# Minibinder variants against L-2-amino-thiazoline-4-carboxylic acid hydrolase

Target sequence: MSEKMYTEKEYLEGIRGATGERAVWFYLLMKEAEKLGANPDDICKEAIYGFGKMRGQKYNVADTPGKMAEMLYNSKGQKVFEMELVENTDENGVLKFHHCPLDAAWKEYGLTKEERKEICRLACYGDYGRVDCAQGVKLDFAQKCAHDDEVCELVFTKK

Starting minibinder, 64 residues: FFFFYDFDDEIDRLIDDAERMLREGKSKDEIIQYIKNKFDENSGDNPKLHLSLAEQIYDYIASQ

Structure prediction before any mutation:
Amino acid sequence: MSEKMYTEKEYLEGIRGATGERAVWFYLLMKEAEKLGANPDDICKEAIYGFGKMRGQKYNVADTPGKMAEMLYNSKGQKVFEMELVENTDENGVLKFHHCPLDAAWKEYGLTKEERKEICRLACYGDYGRVDCAQGVKLDFAQKCAHDDEVCELVFTKK
Amino acid sequence: FFFFYDFDDEIDRLIDDAERMLREGKSKDEIIQYIKNKFDENSGDNPKLHLSLAEQIYDYIASQ
Repeated sequence: MSEKMYTEKEYLEGIRGATGERAVWFYLLMKEAEKLGANPDDICKEAIYGFGKMRGQKYNVADTPGKMAEMLYNSKGQKVFEMELVENTDENGVLKFHHCPLDAAWKEYGLTKEERKEICRLACYGDYGRVDCAQGVKLDFAQKCAHDDEVCELVFTKK
Repeated sequence: FFFFYDFDDEIDRLIDDAERMLREGKSKDEIIQYIKNKFDENSGDNPKLHLSLAEQIYDYIASQ
């Protein structure tokens, strides 16, 4: 056979594992950068937000909060983050993530709650970058797994 | 959510499929219906939003 088939469990474990390894690297690199005197927000505004803008170009068609939520829901992240599409109207979009593989990896690595809150805050620059590609849509997090909330709750509204 | 983006995104695949259909001479209506069907299959019940979004995606692709 020229192609290898994976079970859904193997597929999700692989992606979550790779995502988690990168999440730990992000933490470690940010910690070392801070030791060298770098401002973490300055780094993330350029690197992480910029990466989000680059990867989010396809979202420029989304001109309502509901469309933004729909496009993010219809991603490979859907099962990885155990996404729930809660609202997809012209005025509001709402997604809930019942699992965050980044925070799970940070917990496993031994980060404190305060460390998880801070590194998650910095990681969110990428999410803001993606959503800023949409037309007049603003992202706010109502809940975050890294805050020990039950879910991450992403709320999309008009700017 | 930032670091998840390692693999072909379903939206990227949808766009690639629609671009291929355009190159193959498929009609505007066929391409829009294809895109709409993908959202209908995978998302919550909002067929008007799915149609509007499919139309915008088509317009984007056709303007390239």

The hydrolase offers a largely hydrophobic pocket, including its Ile48, Leu72, Phe81 and Phe97, to the binder's aromatic N-terminal loop. The binder's helices cover a more polar surface, where target Lys58, Lys67 and Glu70 accompany target Val61 and Met71.

All structures and binding effects here are computed estimates, not measurements. Each variant is built on and compared with the best design so far, called the reference. Mutations and residues below are the binder's unless assigned to the target.

## The N-terminal loop and helix 3

Problem: Does p.Phe4Asn + p.Asp9Glu + p.Glu10Lys + p.Leu49Lys change the binder's hold on the target?

Solution: Yes, its predicted hold is far weaker. In the reference, Phe4 touches target Phe81, Asp9 pairs with target Lys58, Glu10 meets target Ser75, and Leu49 lies against target Lys67 and Glu70. The variant cannot be placed reliably, so blaming lost hydrophobic contact or added positive charge is conjecture.

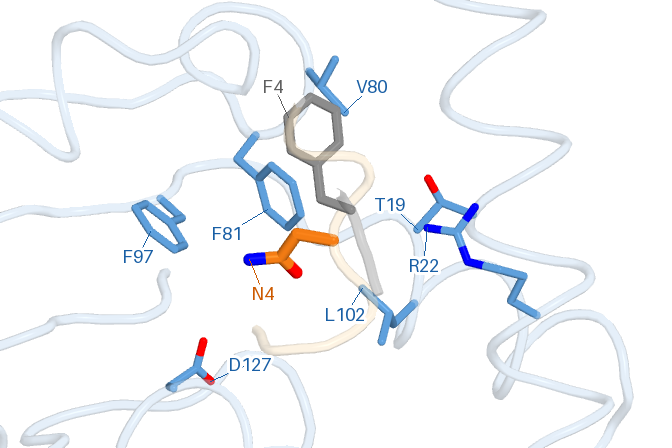
The p.Phe4Asn site near target Phe81 and Phe97, with the old side chain gray, the new one orange and target residues blue. Only one of the repeated predictions is pictured each time, with dashes for its possible hydrogen bonds; the discussion ignores those that don't recur across predictions.

Problem: Does p.Phe1Met + p.Asp6Glu make the binder stick better?

Solution: No, modelled binding stays roughly where it was, and the reference stands. Met1 trades phenylalanine's contacts with target Leu72, Phe81, Met83 and Phe97 for target Asp127. Glu6 keeps the salt bridge to target Arg22 and reaches target Phe51, which may compensate.

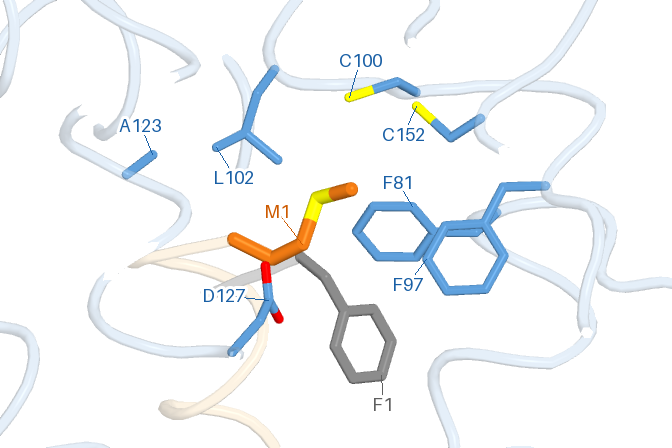
The p.Phe1Met site with target Phe81, Phe97 and Asp127.

Problem: With p.Ile15Phe + p.Leu53Ile + p.Ala54Gly + p.Gln56Ser, does the binder become less sticky?

Solution: No, it is predicted to be stickier, and becomes the reference. In helix 1, Ile15 only grazes target Lys58, whereas Phe15 rests against target Lys58 and Val61. In helix 3, Ile53 adds target Glu70 to target Lys67 and Met71. Gly54 makes no steady contact, and Ser56 keeps only glutamine's hydrogen bond to target Lys67. Fuller packing plausibly helps, though no mutation is isolated.

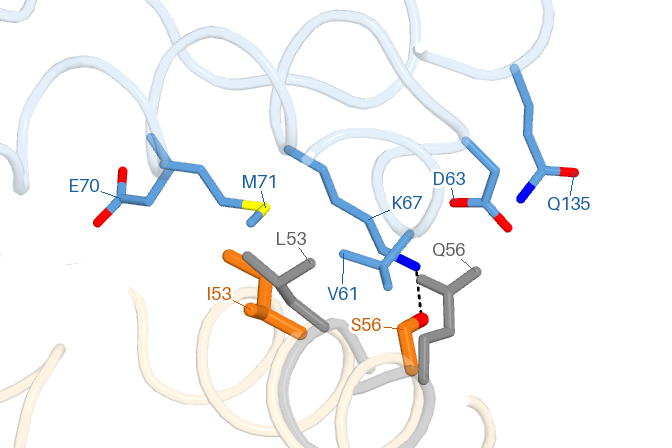
The p.Leu53Ile + p.Gln56Ser sites with target Lys67, Glu70 and Met71.

Problem: Is p.Phe15Asp + p.Ile53Trp tolerated without loss of affinity?

Solution: No, predicted affinity falls sharply, and no dependable bound arrangement emerges. Aspartate puts a charge where a ring covers target Val61, and tryptophan may be too bulky beside target Lys67 and Met71. Either could be responsible.

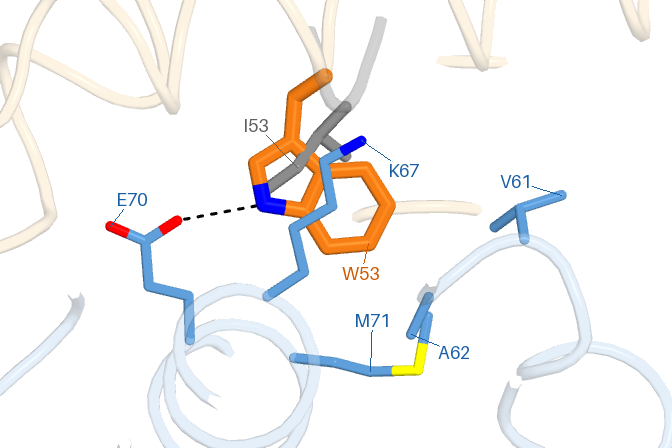
The p.Ile53Trp site with target Val61, Lys67 and Met71.

Problem: After p.Phe1Pro + p.Ile53Leu, does the binder bind more or less avidly?

Solution: Apparently neither; computed binding looks unchanged, and neither mutation is kept. Phe1, here against target Phe81, Cys100 and Cys120, gives way to a proline against target Cys120, Ala123 and Cys124. Leu53 retains target Lys67 and Met71. Both replacements remain nonpolar, which may explain the tolerance.

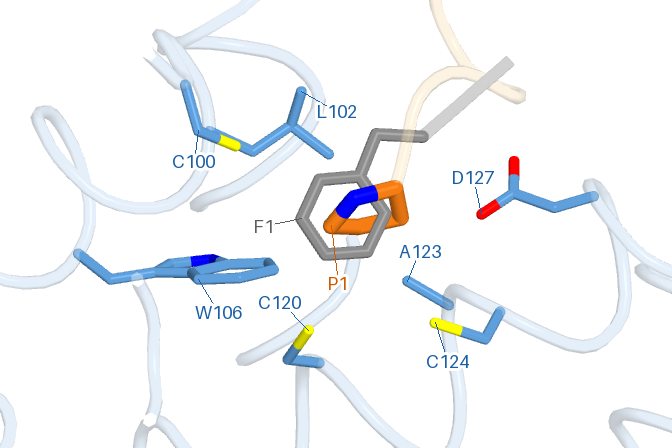
The p.Phe1Pro site with target Cys120, Ala123 and Cys124.

## The loop and helix 1

Problem: Is binding enhanced by p.Tyr5Ile + p.Phe15Ile?

Solution: No, predicted binding is diminished. Tyr5 lies against target Phe51 and Arg55, while Ile5 merely brushes target Arg22. Ile15 loses target Val61 and scarcely reaches target Lys58. Isoleucine probably lacks the reach of a ring at one or both sites.

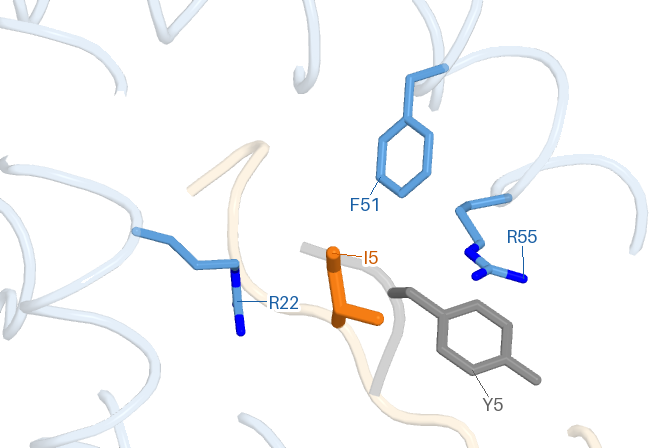
The p.Tyr5Ile site with target Arg22, Phe51 and Arg55.

Problem: If we swap in p.Asp8Trp + p.Asn42His, does the binder hold on any differently?

Solution: Yes, it is predicted to lose much of its hold. Asp8 hydrogen-bonds to target Tyr59 and pairs with target Arg130, whereas Trp8 finds no steady partner. His42 sits closer against target Asn74 than asparagine does. An unpartnered bulky ring may be costly, but histidine could share the blame.

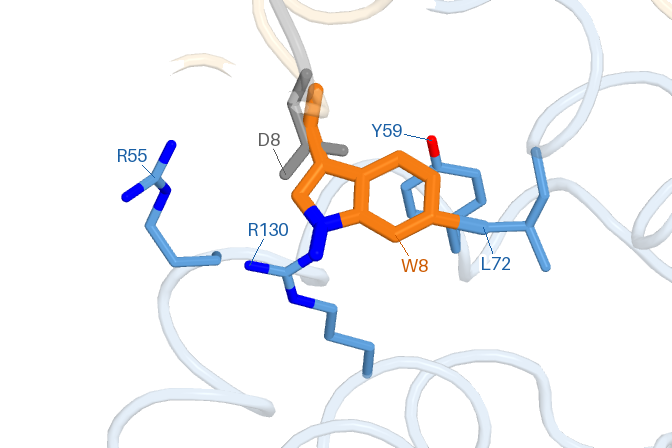
The p.Asp8Trp site with target Tyr59 and Arg130.

Problem: In your view, does p.Phe1Trp + p.Ile11Ala make the binder stick better?

Solution: No, it makes modelled binding worse. Trp1 keeps the backbone hydrogen bond to target Asp127 and spreads across target Leu72, Phe81 and Phe97. Ala11 touches target Lys58 but gives up isoleucine's contact with target Met71. That loss may outweigh anything the larger ring offers.

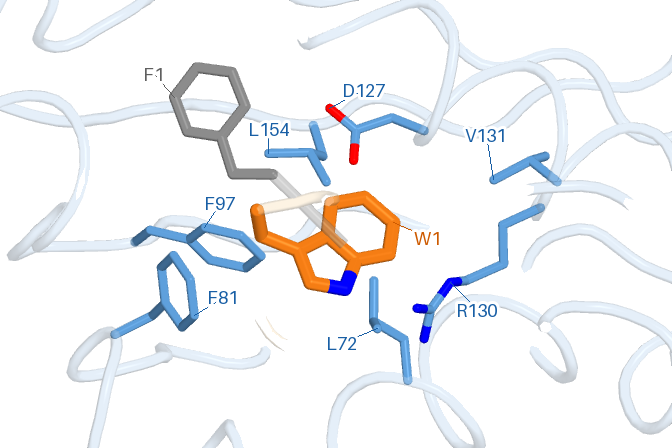
The p.Phe1Trp site with target Leu72, Phe81, Phe97 and Asp127.

Problem: Does p.Phe7Asn + p.Ser56Asn leave the binder less sticky?

Solution: No, it is expected to be stickier, and becomes the reference. Asn56 exchanges serine's hydrogen bond to target Lys67 for bonds to target Asp63 and the backbone of target Val61. Asn7 abandons phenylalanine's contacts, including target Lys76, Val80 and Phe81, and lies near target Arg55. The longer polar side chain at 56 may help, as may a rearranged loop: Asp8 leaves target Tyr59 and Arg130 and bonds through its backbone to target Lys76.

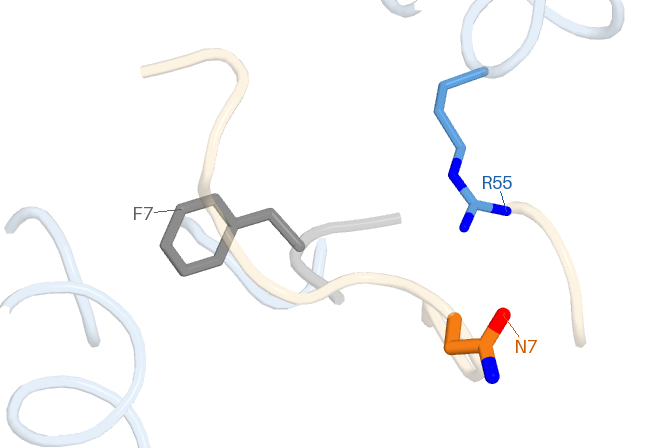
The p.Phe7Asn site with target Arg55, the old binder overlaid on the new pose.

## Helix 2 and the hydrophobic pocket

Problem: Is p.Phe39Tyr + p.Gly54Ala tolerated without loss of affinity?

Solution: Yes, predicted affinity even improves, and this becomes the reference. In helix 2, Tyr39 meets target Glu70, Met71 and Asn74 just as phenylalanine does, and position 54 still has no steady target contact. The contacts do not explain the gain, though alanine may stabilize helix 3 better than flexible glycine.

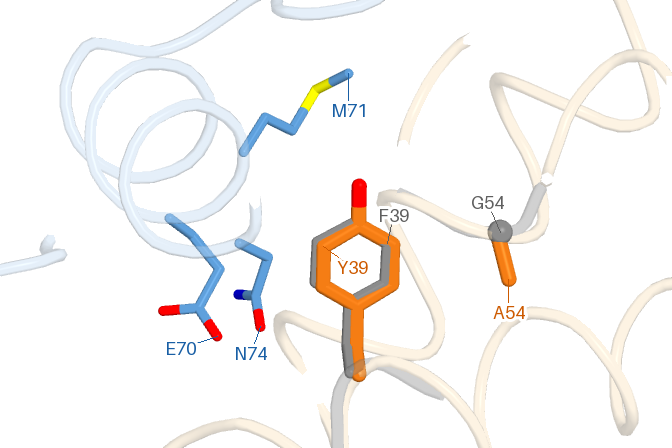
The p.Phe39Tyr + p.Gly54Ala sites with target Glu70, Met71 and Asn74.

Problem: After p.Phe2Leu + p.Tyr5Phe + p.Asp6Tyr + p.Tyr39Phe, is binding more or less avid?

Solution: Seemingly neither in the prediction, so the reference stands. Phe2 touches target Ile48, Phe51, Ala123 and Gly126; Leu2 keeps only the first. Phe5, unlike the loosely placed tyrosine, takes up target Phe51 and Gly126, while Tyr6 adds a hydrogen bond to target Thr19. Position 39 keeps its contacts. Gains and losses may cancel.

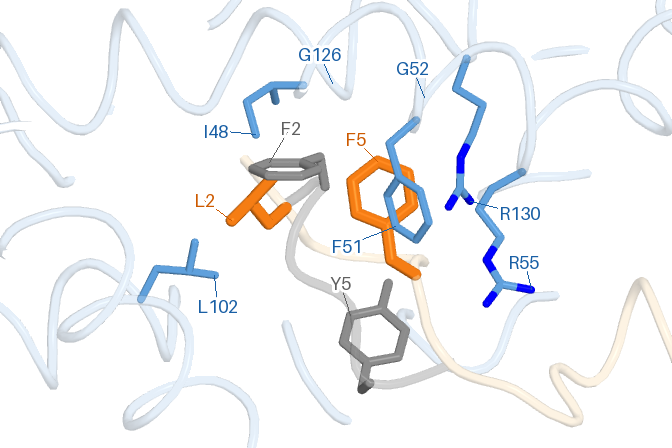
The p.Phe2Leu + p.Tyr5Phe sites with target Ile48, Phe51 and Gly126.

Problem: Does p.Phe3Ser + p.Phe15Ile enhance binding?

Solution: No, computed binding is greatly diminished. Phe3 nestles among target Ala23, Phe26, Ile48 and Leu102, whereas small, polar Ser3 touches only target Phe51. Ile15 again loses target Val61. Reduced hydrophobic burial at either site is a likely cause.

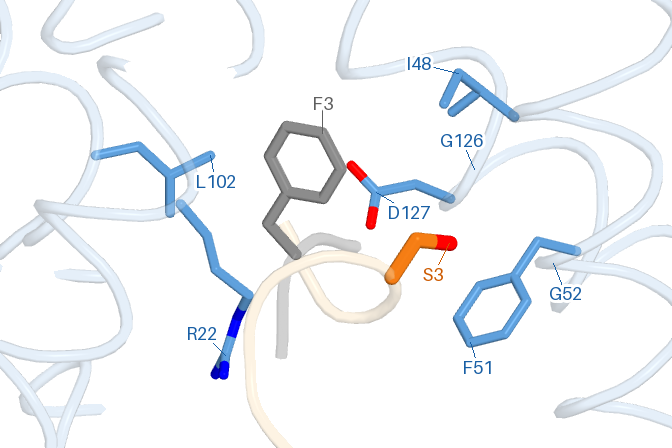
The p.Phe3Ser site with target Ile48, Phe51 and Leu102.

Problem: With p.Asp6Met + p.Asn42Phe swapped in, does the binder hold on differently?

Solution: Yes, its modelled hold is far weaker. Asp6 rests against target Lys76, which Met6 only skims. Phe42, like asparagine, hardly reaches target Tyr73, Asn74 and Gln78. These small contact changes do not explain so large a drop, though both hydrophobic replacements may remain unfavorably exposed.

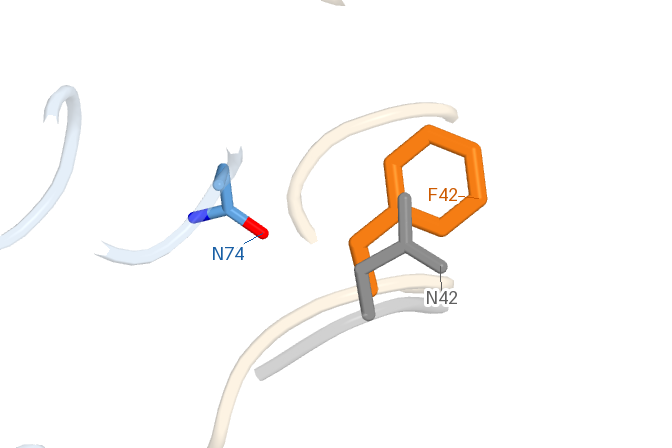
The p.Asn42Phe site with target Asn74.

Problem: Would p.Phe2Ile + p.Phe3Tyr + p.Phe15Met + p.Ile53Phe make the binder stick better?

Solution: No, predicted binding is much worse. Ile2 moves to target Phe81 and Phe97, and Tyr3 leaves phenylalanine's niche for target Arg22 and Phe51, perhaps because its hydroxyl resists burial. Met15 loses target Val61, which Phe53 gains while losing target Glu70. The separate effects cannot be untangled.

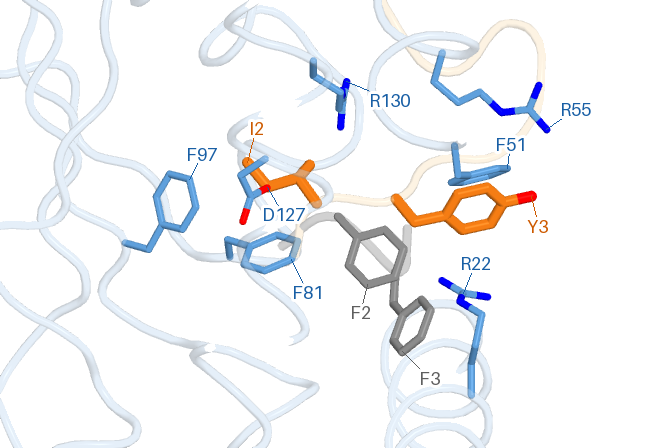
The p.Phe2Ile + p.Phe3Tyr sites with target Arg22, Phe51, Phe81 and Phe97.

## Around target Lys67, Glu70 and Lys76

Problem: With p.Asp6Glu + p.Ser52Val, does the binder become less sticky?

Solution: Yes, far less sticky by prediction, with no trustworthy placement on the target. In the reference, Asp6 touches target Lys76 and Ser52 hydrogen-bonds to target Lys67. Valine's side chain cannot make that bond. Since Glu6 is tolerated in an earlier background, Val52 is the likelier cause.

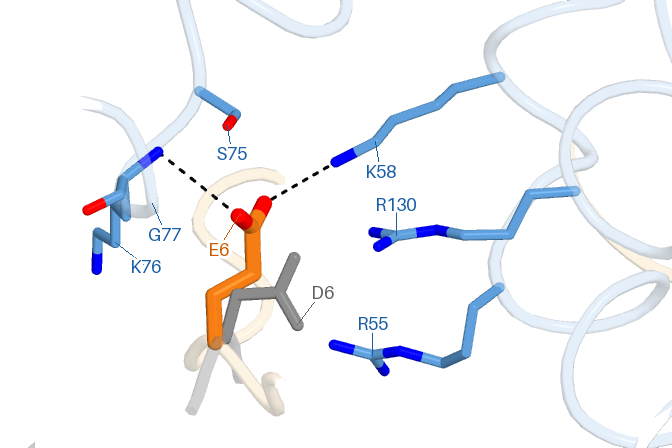
The p.Asp6Glu site with target Ser75, Lys76 and Gly77.

Problem: Can the binder tolerate p.Phe1Ile + p.His50Lys without losing affinity?

Solution: No, predicted affinity drops. Ile1 shifts from the cluster around target Phe81 and Phe97 to target Cys100 and Leu102. In helix 3, Lys50 still touches target Glu70 but loses histidine's hydrogen bond. Because position 1 accepts other nonpolar residues in earlier variants, that bond may matter more.

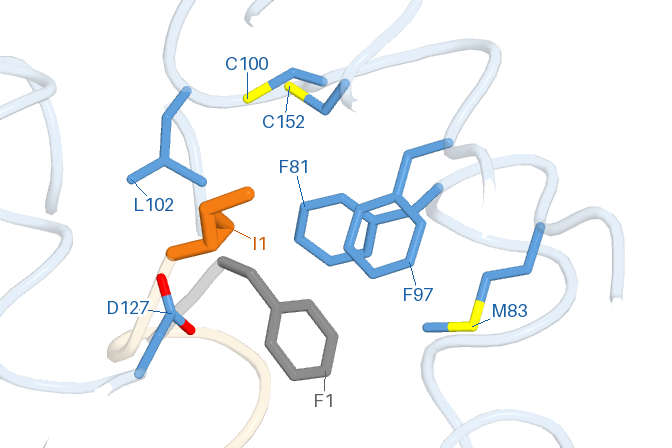
The p.Phe1Ile site with target Phe81, Phe97, Cys100 and Leu102.

Problem: After p.Tyr5Asn + p.Ile11Leu, does the binder bind more or less avidly?

Solution: Apparently neither; modelled binding looks unchanged, and the reference stands. Position 5 only grazes the target either way, and Leu11 preserves isoleucine's contacts with target Lys58, Tyr59 and Met71. Asp6, Asp8 and Asp9 lose contacts with target Lys76, suggesting that these are dispensable or replaceable.

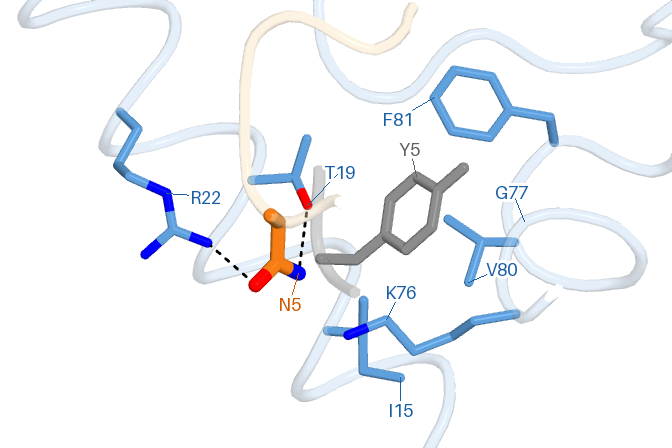
The p.Tyr5Asn site with target Arg22 and Lys76.

## The whole interface

The best design is the reference established by p.Phe39Tyr + p.Gly54Ala. It differs from the start by p.Phe7Asn + p.Ile15Phe + p.Phe39Tyr + p.Leu53Ile + p.Gln56Asn and is predicted to bind far better, with a confidently modelled interface.

Final sequence: FFFFYDNDDEIDRLFDDAERMLREGKSKDEIIQYIKNKYDENSGDNPKLHLSIAENIYDYIASQ

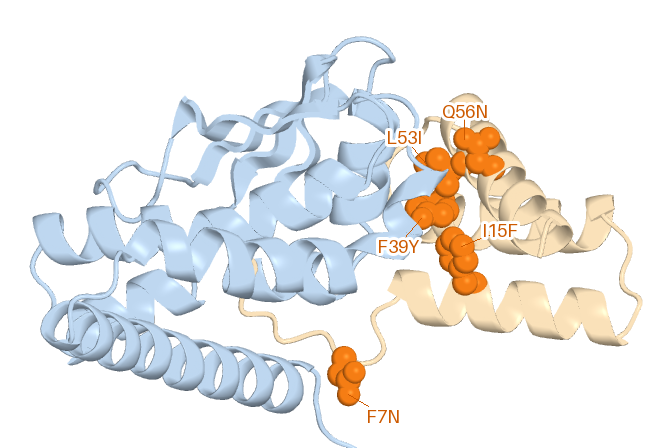
The final complex, with the target pale blue, the binder pale orange and side chains that differ from the start as orange spheres.

The predictions favor Phe2 and Phe3 in the hydrophobic pocket, beside a more permissive nonpolar position 1. On the helices, they favor isoleucine or leucine at 11 and 53 and an aromatic ring at 39, all against target Met71, with Phe15 covering target Lys58 and Val61 and alanine at 54. Polar side chains complete the interface: Asp12 pairs with target Lys58, His50 bonds to target Glu70, Ser52 to target Lys67, and Asn56 to target Asp63 and the backbone of target Val61. Positions 5 and 7 can be polar in the final loop.

Although mutations are only assessed in combination, the predictions argue against polar substitutions at 3, shrinking 11 or 15, large rings at 53, removing the hydrogen bonds at 50 and 52, and adding bulk at 8 or 42.